The target is an isochorismatase hydrolase from Synergistales; the sequence shown may be one domain of it.

Target sequence: MNPQILRPKNTVMLMIDVQEKLLPAIYGKESVELNAKKLIKASQAMEIPLKVTEQYPKGLGTTVPGLAEEISPDDVFEKKAFGCFDEEGFDDFFRCTRRNQVVLFGIESHICVHTTAMQLLERDFEVTVVADGCGSRENGNHEIALRNMSACGVHVLPIESVVYQLIKVSGTPEFKQLLPLFK

Starting binder sequence: PEFLERFRDILERLAAAYAAGSIDYASLSREERRHLFALRRVKWFGPDSEAGRRAARRYAARLLADEPDATEGDVDEFARLLLYYARPLKQ

This is the structural model for those sequences.
């Protein structure tokens, strides 16, 4: 694993399946939703592309309302596959950003998130998973998935580490806009 | 063009509802949600800032990308509408 610092110009954010009928069952669901919202706002402040997936939304609902209101419908991709790259059209949807550093978060850590992280590594992306922006129904599965991802070359970091790498310096307009989210 | 009049009407309604605190996201059409997102982005950066002006043009271009007859002048005009409606409403 060759460590690299996240850079806004090289970064795309990918939020996986934070949906109305999935999130209520997730261990730590309030923290997952809160941190997802912080990441969405950070992407906006720093002009980092955000892409969002929804698993079978006809049956599982759409992205939770508190997050959906911050997201453009143009950046949402519907899927039935668990790994995002197993769904036809996702590759083009995601690669249109032309970014090679991926900040990955969402649910479930050990299913769609883990498989997509592996698919991203196979495709030579640098992958960072936001540990406290992910969750599973059982916390044990979440913890196992994070350890496996780290062992496989995914950078596993808390949200504050990710956002501060992207901000880089204090005192900028971006820093001032984002600081209230982390106090 | 007819699409700009439609877009202006959408923005005017959304800006009024936003000022009144009455946005019901679940009731919005896809087109209305696209406009709301653009409006919120311009509000976030500030409509009187350089970042806000860049955001307005970028999101105007995204919204007009689906309109085959849209010109660069139409993008510029819609960006101005986004900036106008991102400011607090006046009577």
């Amino acid at each position: 694993m060759n460590p690299q610092i996240l850079r806004p110009k090289n970064t795309v954010m990918l939020m996986i399946d934070v949906q109305e009928k999935l999130l209520p069952a997730i261990y730590g669901k309030e923290s997952v939703e809160l941190n997802a919202k912080k990441l969405i706002k950070a992407s906006q402040a720093m002009e980092i592309p955000l892409k969002v997936t929804e698993q079978y939304p006809k049956g599982l609902g759409t992205t939770v309302p508190g997050l959906a209101e911050e997201i453009s419908p143009d950046d949402v991709f519907e899927k039935k596959a668990f790994g995002c790259f197993d769904e036809e059209g996702f590759d083009d949807f995601f690669r249109c950003t032309r970014r090679n550093q991926v900040v990955l978060f969402g649910i479930e850590s050990h299913i769609c998130v883990h498989t997509t992280a592996m698919q991203l590594l196979e495709r030579d992306f640098e992958v960072t998973v936001v540990a406290d922006g992910c969750g599973s129904r059982e916390n044990g599965n979440h913890e196992i998935a994070l350890r496996n991802m780290s062992a496989c070359g995914v950078h596993v970091l808390p949200i504050e580490s990710v956002v501060y790498q992207l901000i880089k310096v204090s005192g900028t307009p971006e820093f001032k806009q984002l600081l209230p989210l982390f106090k | 063009p007819e699409f700009l009049e439609r877009f202006r009407d959408i923005l005017e309604r959304l800006a009024a509802a936003y000022a009144a605190g009455s946005i019901d996201y679940a009731s919005l059409s896809r087109e209305e949600r696209r406009h709301l997102f653009a409006l919120r982005r311009v509000k976030w950066f500030g409509p009187d800032s350089e970042a806000g002006r860049r955001a307005a043009r970028r999101y105007a271009a995204r919204l007009l990308a689906d309109e085959p007859d849209a010109t660069e002048g139409d993008v510029d005009e819609f960006a101005r509408l986004l900036l106008y409606y991102a400011r607090p409403l006046k009577q």

Every structure and every change in binding described here is computed rather than measured, so even the plausible ones remain predictions.

Trial 1 makes two swaps in helix 2 of the binder, R40H and R41K, and together they are predicted to diminish binding relative to the parent, which at this point is the starting design. In the parent, R40 forms salt bridges with the target's E69 and E70, while R41 hydrogen-bonds to the side chain and backbone of the target's Q44 and packs against it. The variant has no reliably modelled placement, so its new contacts can't be read. One likely factor is that histidine is mostly uncharged at neutral pH, which makes it a weaker partner for two acids. Nothing here separates the two swaps, and neither is kept.

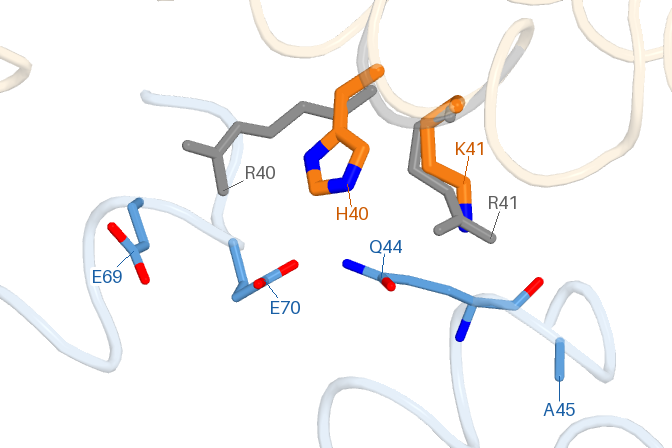
Close-up of R40H and R41K, with the old side chains in gray, the new ones in orange and the target's Q44, A45, E69 and E70 in blue. The close-ups each come from a single predicted structure, whose polar contacts are dashed; the description keeps to bonds found in a majority of the models.

Trial 2 carries a single swap in helix 2, R33D, and it is predicted to diminish binding. R33 packs against the target's P73 in the parent. Where D33 would sit is uncertain, because the model gives no trustworthy pose for the variant. The swap reverses the charge, and the target's next residue after P73 is the acidic D74, so repulsion is a reasonable inference. The parent keeps R33.

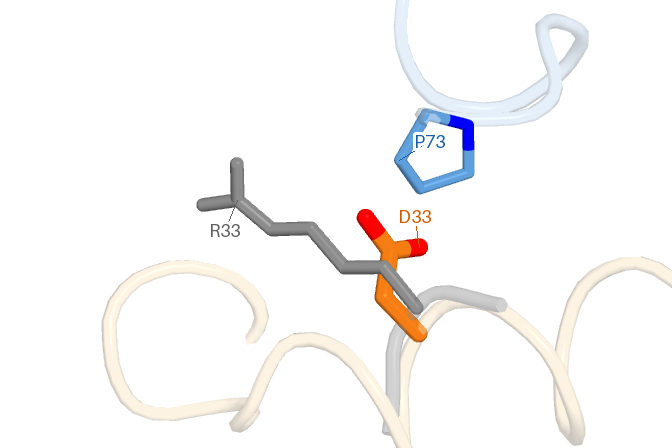
Close-up of R33D beside the target's P73.

Trial 3 pairs R41K in helix 2 with R58T in helix 3, and binding is again predicted to diminish. R41 has the same Q44 contacts as before, and R58 packs on the target's E47 and forms a salt bridge with it. The contacts of K41 and T58 can't be described with any confidence. Threonine is short and uncharged, so it can't replace the salt bridge to E47, which may account for part of the loss. K41 has now appeared twice, but each time with a second swap, so its own effect remains unknown. The parent is unchanged.

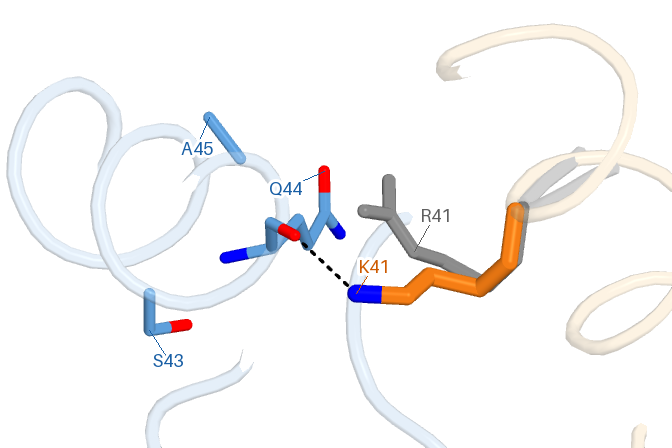
Close-up of R41K with the target's S43, Q44 and A45.

Trial 4 combines F37H in helix 2 with R62Y in helix 3. The pair is predicted to diminish binding. F37 lies across the target's E70, I71 and S72 in the parent, and R62 forms a salt bridge with the target's D75. Once more the variant's pose is too uncertain to show what replaces these contacts. Histidine is smaller and more polar than phenylalanine, so it probably packs less well on I71, though the loss could equally come from R62Y. Both swaps are dropped.

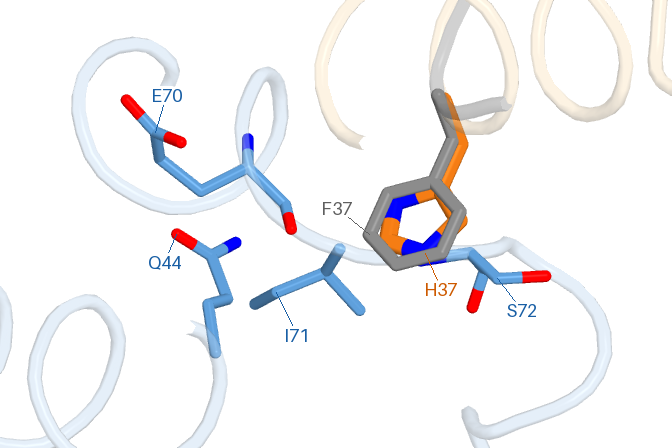
Close-up of F37H with the target's Q44, E70, I71 and S72.

Trial 5 tests one swap in helix 2, R40K, and it is predicted to boost binding. The arginine's salt bridges with E69 and E70 give way to a lysine that keeps the salt bridge with E70 and hydrogen-bonds to the backbone of E69. Lysine preserves the positive charge facing this acidic pair, which probably explains why the swap is tolerated. Why it should do better than arginine is not clear from the contacts. K40 is carried forward into the new parent.

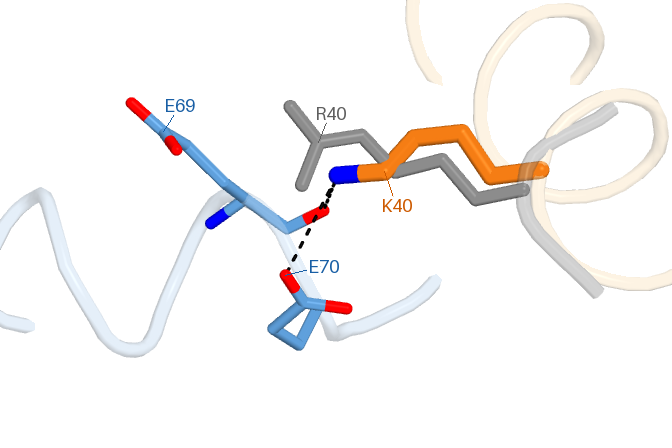
Close-up of R40K with the target's E69 and E70.

Trial 6 brings together Y25L, in the loop before helix 2, and R33I, within that helix. Binding is predicted to diminish strongly. Y25 hydrogen-bonds to the backbone of the target's A68 and packs on A68 and E69, while R33 packs on P73. The variant's placement is not dependable enough to reveal any new contacts. Like R33D, R33I removes a positive charge close to D74, and that may contribute, but the share belonging to Y25L can't be told apart. The parent stays as it was.

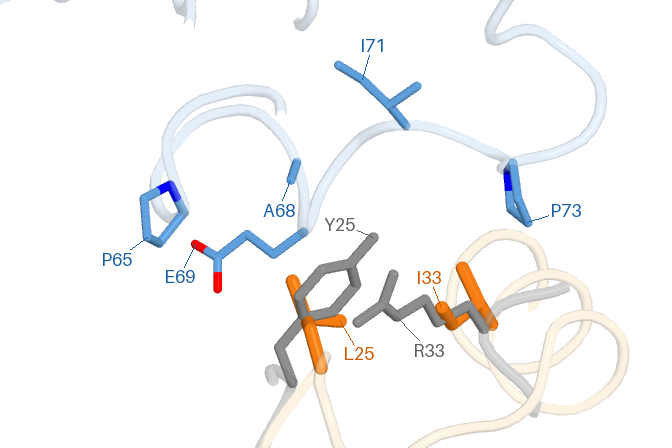
Close-up of Y25L and R33I with the target's P65, A68, E69, I71 and P73.

Trial 7 makes three swaps, A26R in the loop, R41L in helix 2 and R62K in helix 3, and the set is predicted to boost binding. Position 26 has no lasting target contact before or after. L41 gives up the arginine's hydrogen bonds to Q44 but still packs on it, and K62 loses the salt bridge with D75. Elsewhere, the binder's W44 gains packing on the target's K41 and a hydrogen bond from its own backbone to the target's Q177. Those gains may offset the lost polar contacts, though no single swap can be credited. All three go into the new parent.

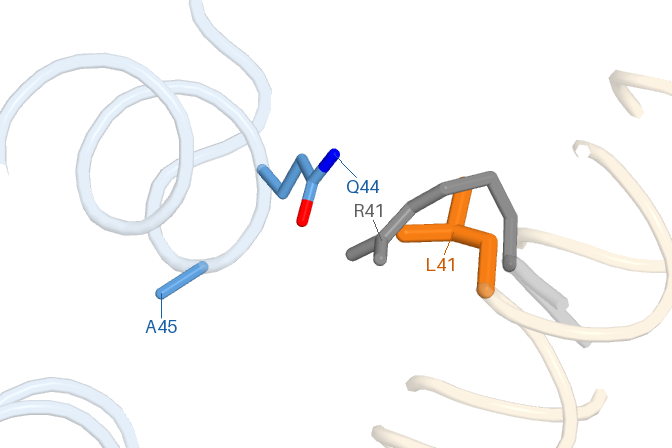
Close-up of R41L with the target's Q44 and A45.

Trial 8 changes two neighbors in the loop, Y25A and R26I, and binding is predicted to diminish strongly. Y25's hydrogen bond to A68 and its packing on A68 and E69 disappear, and A25 has no stable contact to put in their place. Position 26 touches nothing consistently in either version. R58 regains packing on E47, which evidently doesn't compensate. Alanine is probably too small to cover the surface that tyrosine covered, although R26I changes at the same time. Y25 and R26 remain.

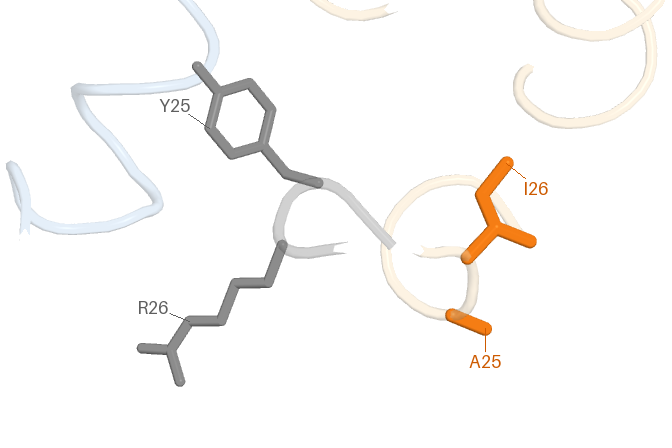
Close-up of Y25A and R26I, with the old binder laid onto the new pose and no target residue close enough to be drawn.

Trial 9 has one swap in the loop, R26Q, and predicted binding stays about the same. R26 makes no steady contact in the parent, and Q26 manages only a glancing one with the target's P65. With so little interaction on either side of the swap, a neutral result is unsurprising. The parent keeps R26.

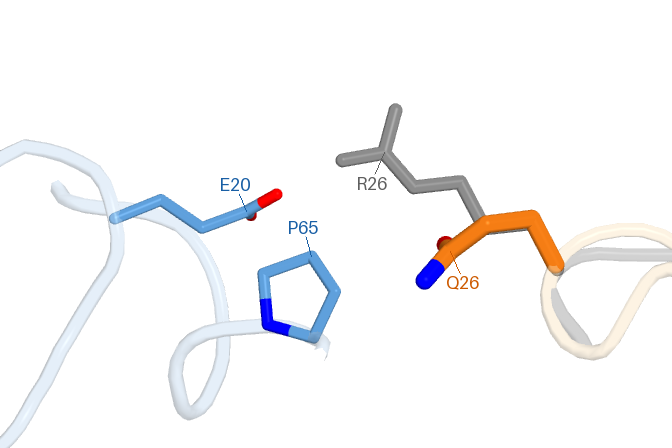
Close-up of R26Q with the target's E20 and P65.

Trial 10 puts R34L and L41E into helix 2, a pair predicted to diminish binding strongly. R34 packs on P73 and D74 and forms a salt bridge with D74, while L41 packs on Q44. The model can't place this variant with confidence, so what L34 and E41 touch is unknown. Leucine has no charge with which to hold D74, a likely part of the problem, but the new acid at 41 could also do harm. Neither swap survives.

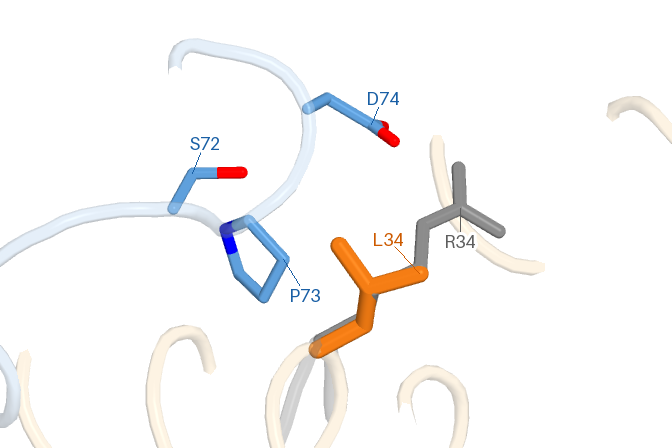
Close-up of R34L with the target's S72, P73 and D74.

Trial 11 joins R30A and K40D, both in helix 2, and binding is predicted to fall sharply. In this parent, R30 hydrogen-bonds to the backbone of P73, packs on that residue and forms a salt bridge with D74. K40 hydrogen-bonds to the backbone of E69 and forms a salt bridge with E70. The variant lacks a credible pose. Aspartate would place a negative charge opposite E69 and E70, so repulsion is likely, but the loss of R30 is mixed in with it. The parent is retained.

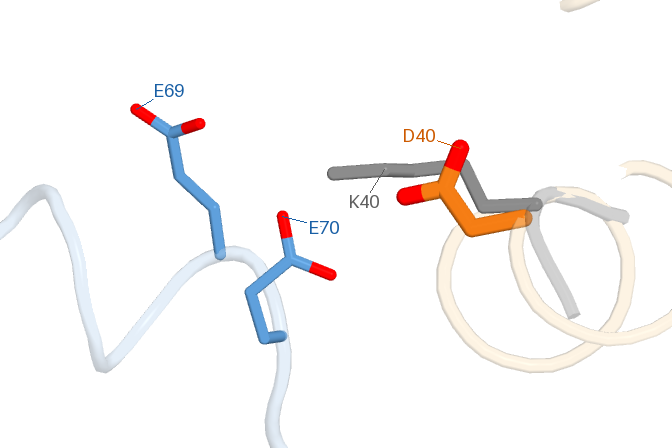
Close-up of K40D, with the variant laid onto the earlier design's pose, near the target's E69 and E70.

Trial 12 swaps a loop residue and a helix 2 residue, Y25I and R30Y, and the two together are predicted to boost binding. I25 loses the hydrogen bond to A68 but packs on P65 as well as A68 and E69. Y30 replaces the arginine's salt bridge with hydrogen bonds to the side chain and backbone of D74, and it packs on both P73 and D74. K40 loses its hydrogen bond to the backbone of E69. Tyrosine offers both an aromatic ring for packing and a hydroxyl for hydrogen bonding, which seems to suit P73 and D74. The gain can't be divided between the swaps, and both are carried forward.

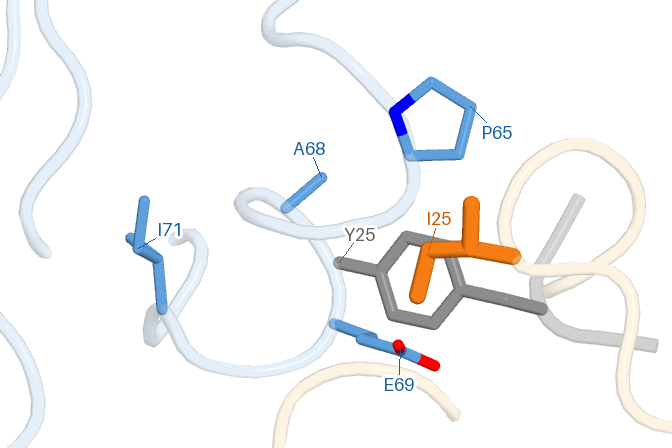
Close-up of Y25I with the target's P65, A68, E69 and I71.

Trial 13 makes one swap in helix 2, L36H, and it is predicted to diminish binding strongly. L36 has no steady target contact in the parent, and H36 only grazes E69. Even so, the whole binder shifts on the target: I25 loses its packing on P65, and K40 loses its salt bridge with E69. Histidine is more polar than leucine, which may upset the local packing, but the contacts don't show how the shift arises. L36 stays in the parent.

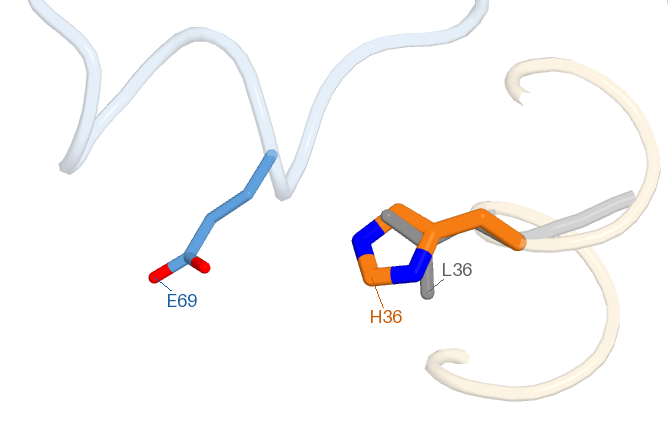
Close-up of L36H beside the target's E69.

Trial 14 introduces two methionines in helix 2, Y30M and R34M, and binding is predicted to diminish strongly. M30 still packs on P73 but loses the packing and hydrogen bonds to D74. M34 keeps its packing on P73 and D74 without the salt bridge, and W44 no longer packs on the target's A45. Methionine has neither a charge nor a hydroxyl, so the weakened hold on D74 is the likeliest reason. Which position matters more is unresolved, and the parent keeps Y30 and R34.

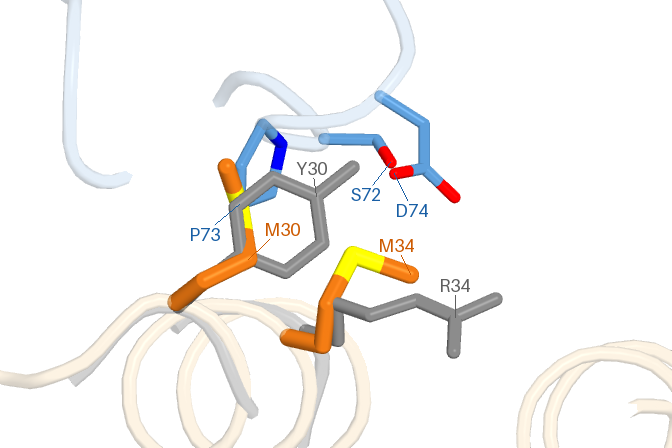
Close-up of Y30M and R34M with the target's S72, P73 and D74.

Trial 15 combines A16E in helix 1 with F45L in helix 2, and the pair is predicted to boost binding. Position 16 has no stable target contact before or after. F45 packs on the target's A45, whereas L45 makes only slight contact with Q44, A45 and Q177, and W44 loses its packing on A45. On contacts alone this looks like a small loss, so they don't explain the gain. Both swaps are kept.

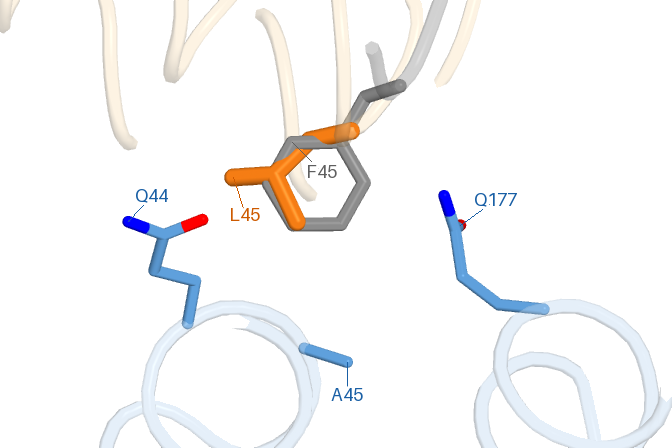
Close-up of F45L with the target's Q44, A45 and Q177.

The design from trial 15 is the overall best, and it is predicted to bind far better than the starting design.

Final binder sequence: PEFLERFRDILERLAEAYAAGSIDIRSLSYEERRHLFALKLVKWLGPDSEAGRRAARRYAAKLLADEPDATEGDVDEFARLLLYYARPLKQ

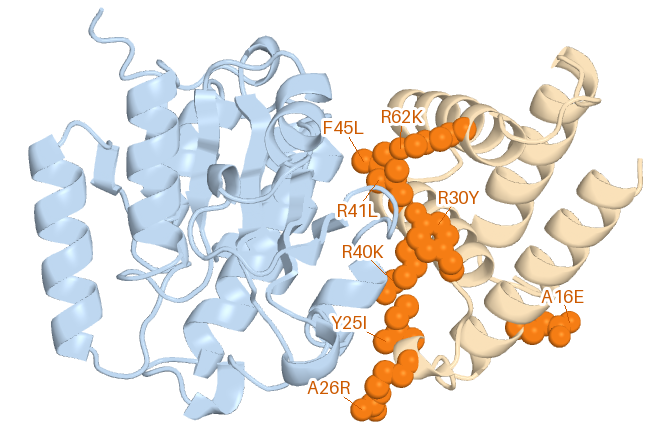
The whole final complex, with the target in pale blue, the binder in pale orange and the side chains that differ from the start as orange spheres.

What this target seems to want is a helix 2 that meets its acidic stretch, E69, E70 and D74, with positive charge and hydrogen bonds, and packs on the residues between. At 40, the predictions favor lysine, the one swap there tested alone; histidine and aspartate both appear in weaker variants, though each with a partner. At 34, they favor keeping arginine for D74, since leucine and methionine both accompany large losses. At 33, arginine again looks best: aspartate is worse by itself, and isoleucine fares badly in a pair. Tyrosine at 30 packs on P73 and hydrogen-bonds to D74, and alanine and methionine there both belong to poor combinations.

Around these, the predictions favor isoleucine at 25, packing on P65, A68 and E69. Alanine is probably too small, while leucine's poor showing came alongside R33I and is less certain. L36 should stay, because histidine alone is costly. F37 covers E70, I71 and S72, and its only tested replacement, histidine, came in a weaker pair. Leucine at 41 is enough to pack on Q44, whereas glutamate there is suspect. W44, never changed, contacts K41, Q44 and Q177 and is worth preserving, as is R54, which forms a salt bridge with E47 in the final model.

Position 26 looks forgiving: arginine and glutamine score alike in prediction, even though R26 forms a salt bridge with E20 in the final model. The benefit of A16E with F45L remains unexplained and shouldn't be turned into a rule. Above all, the predictions advise against placing acids opposite E69, E70 and D74, or giving up the charged and hydrogen-bonding groups that hold D74.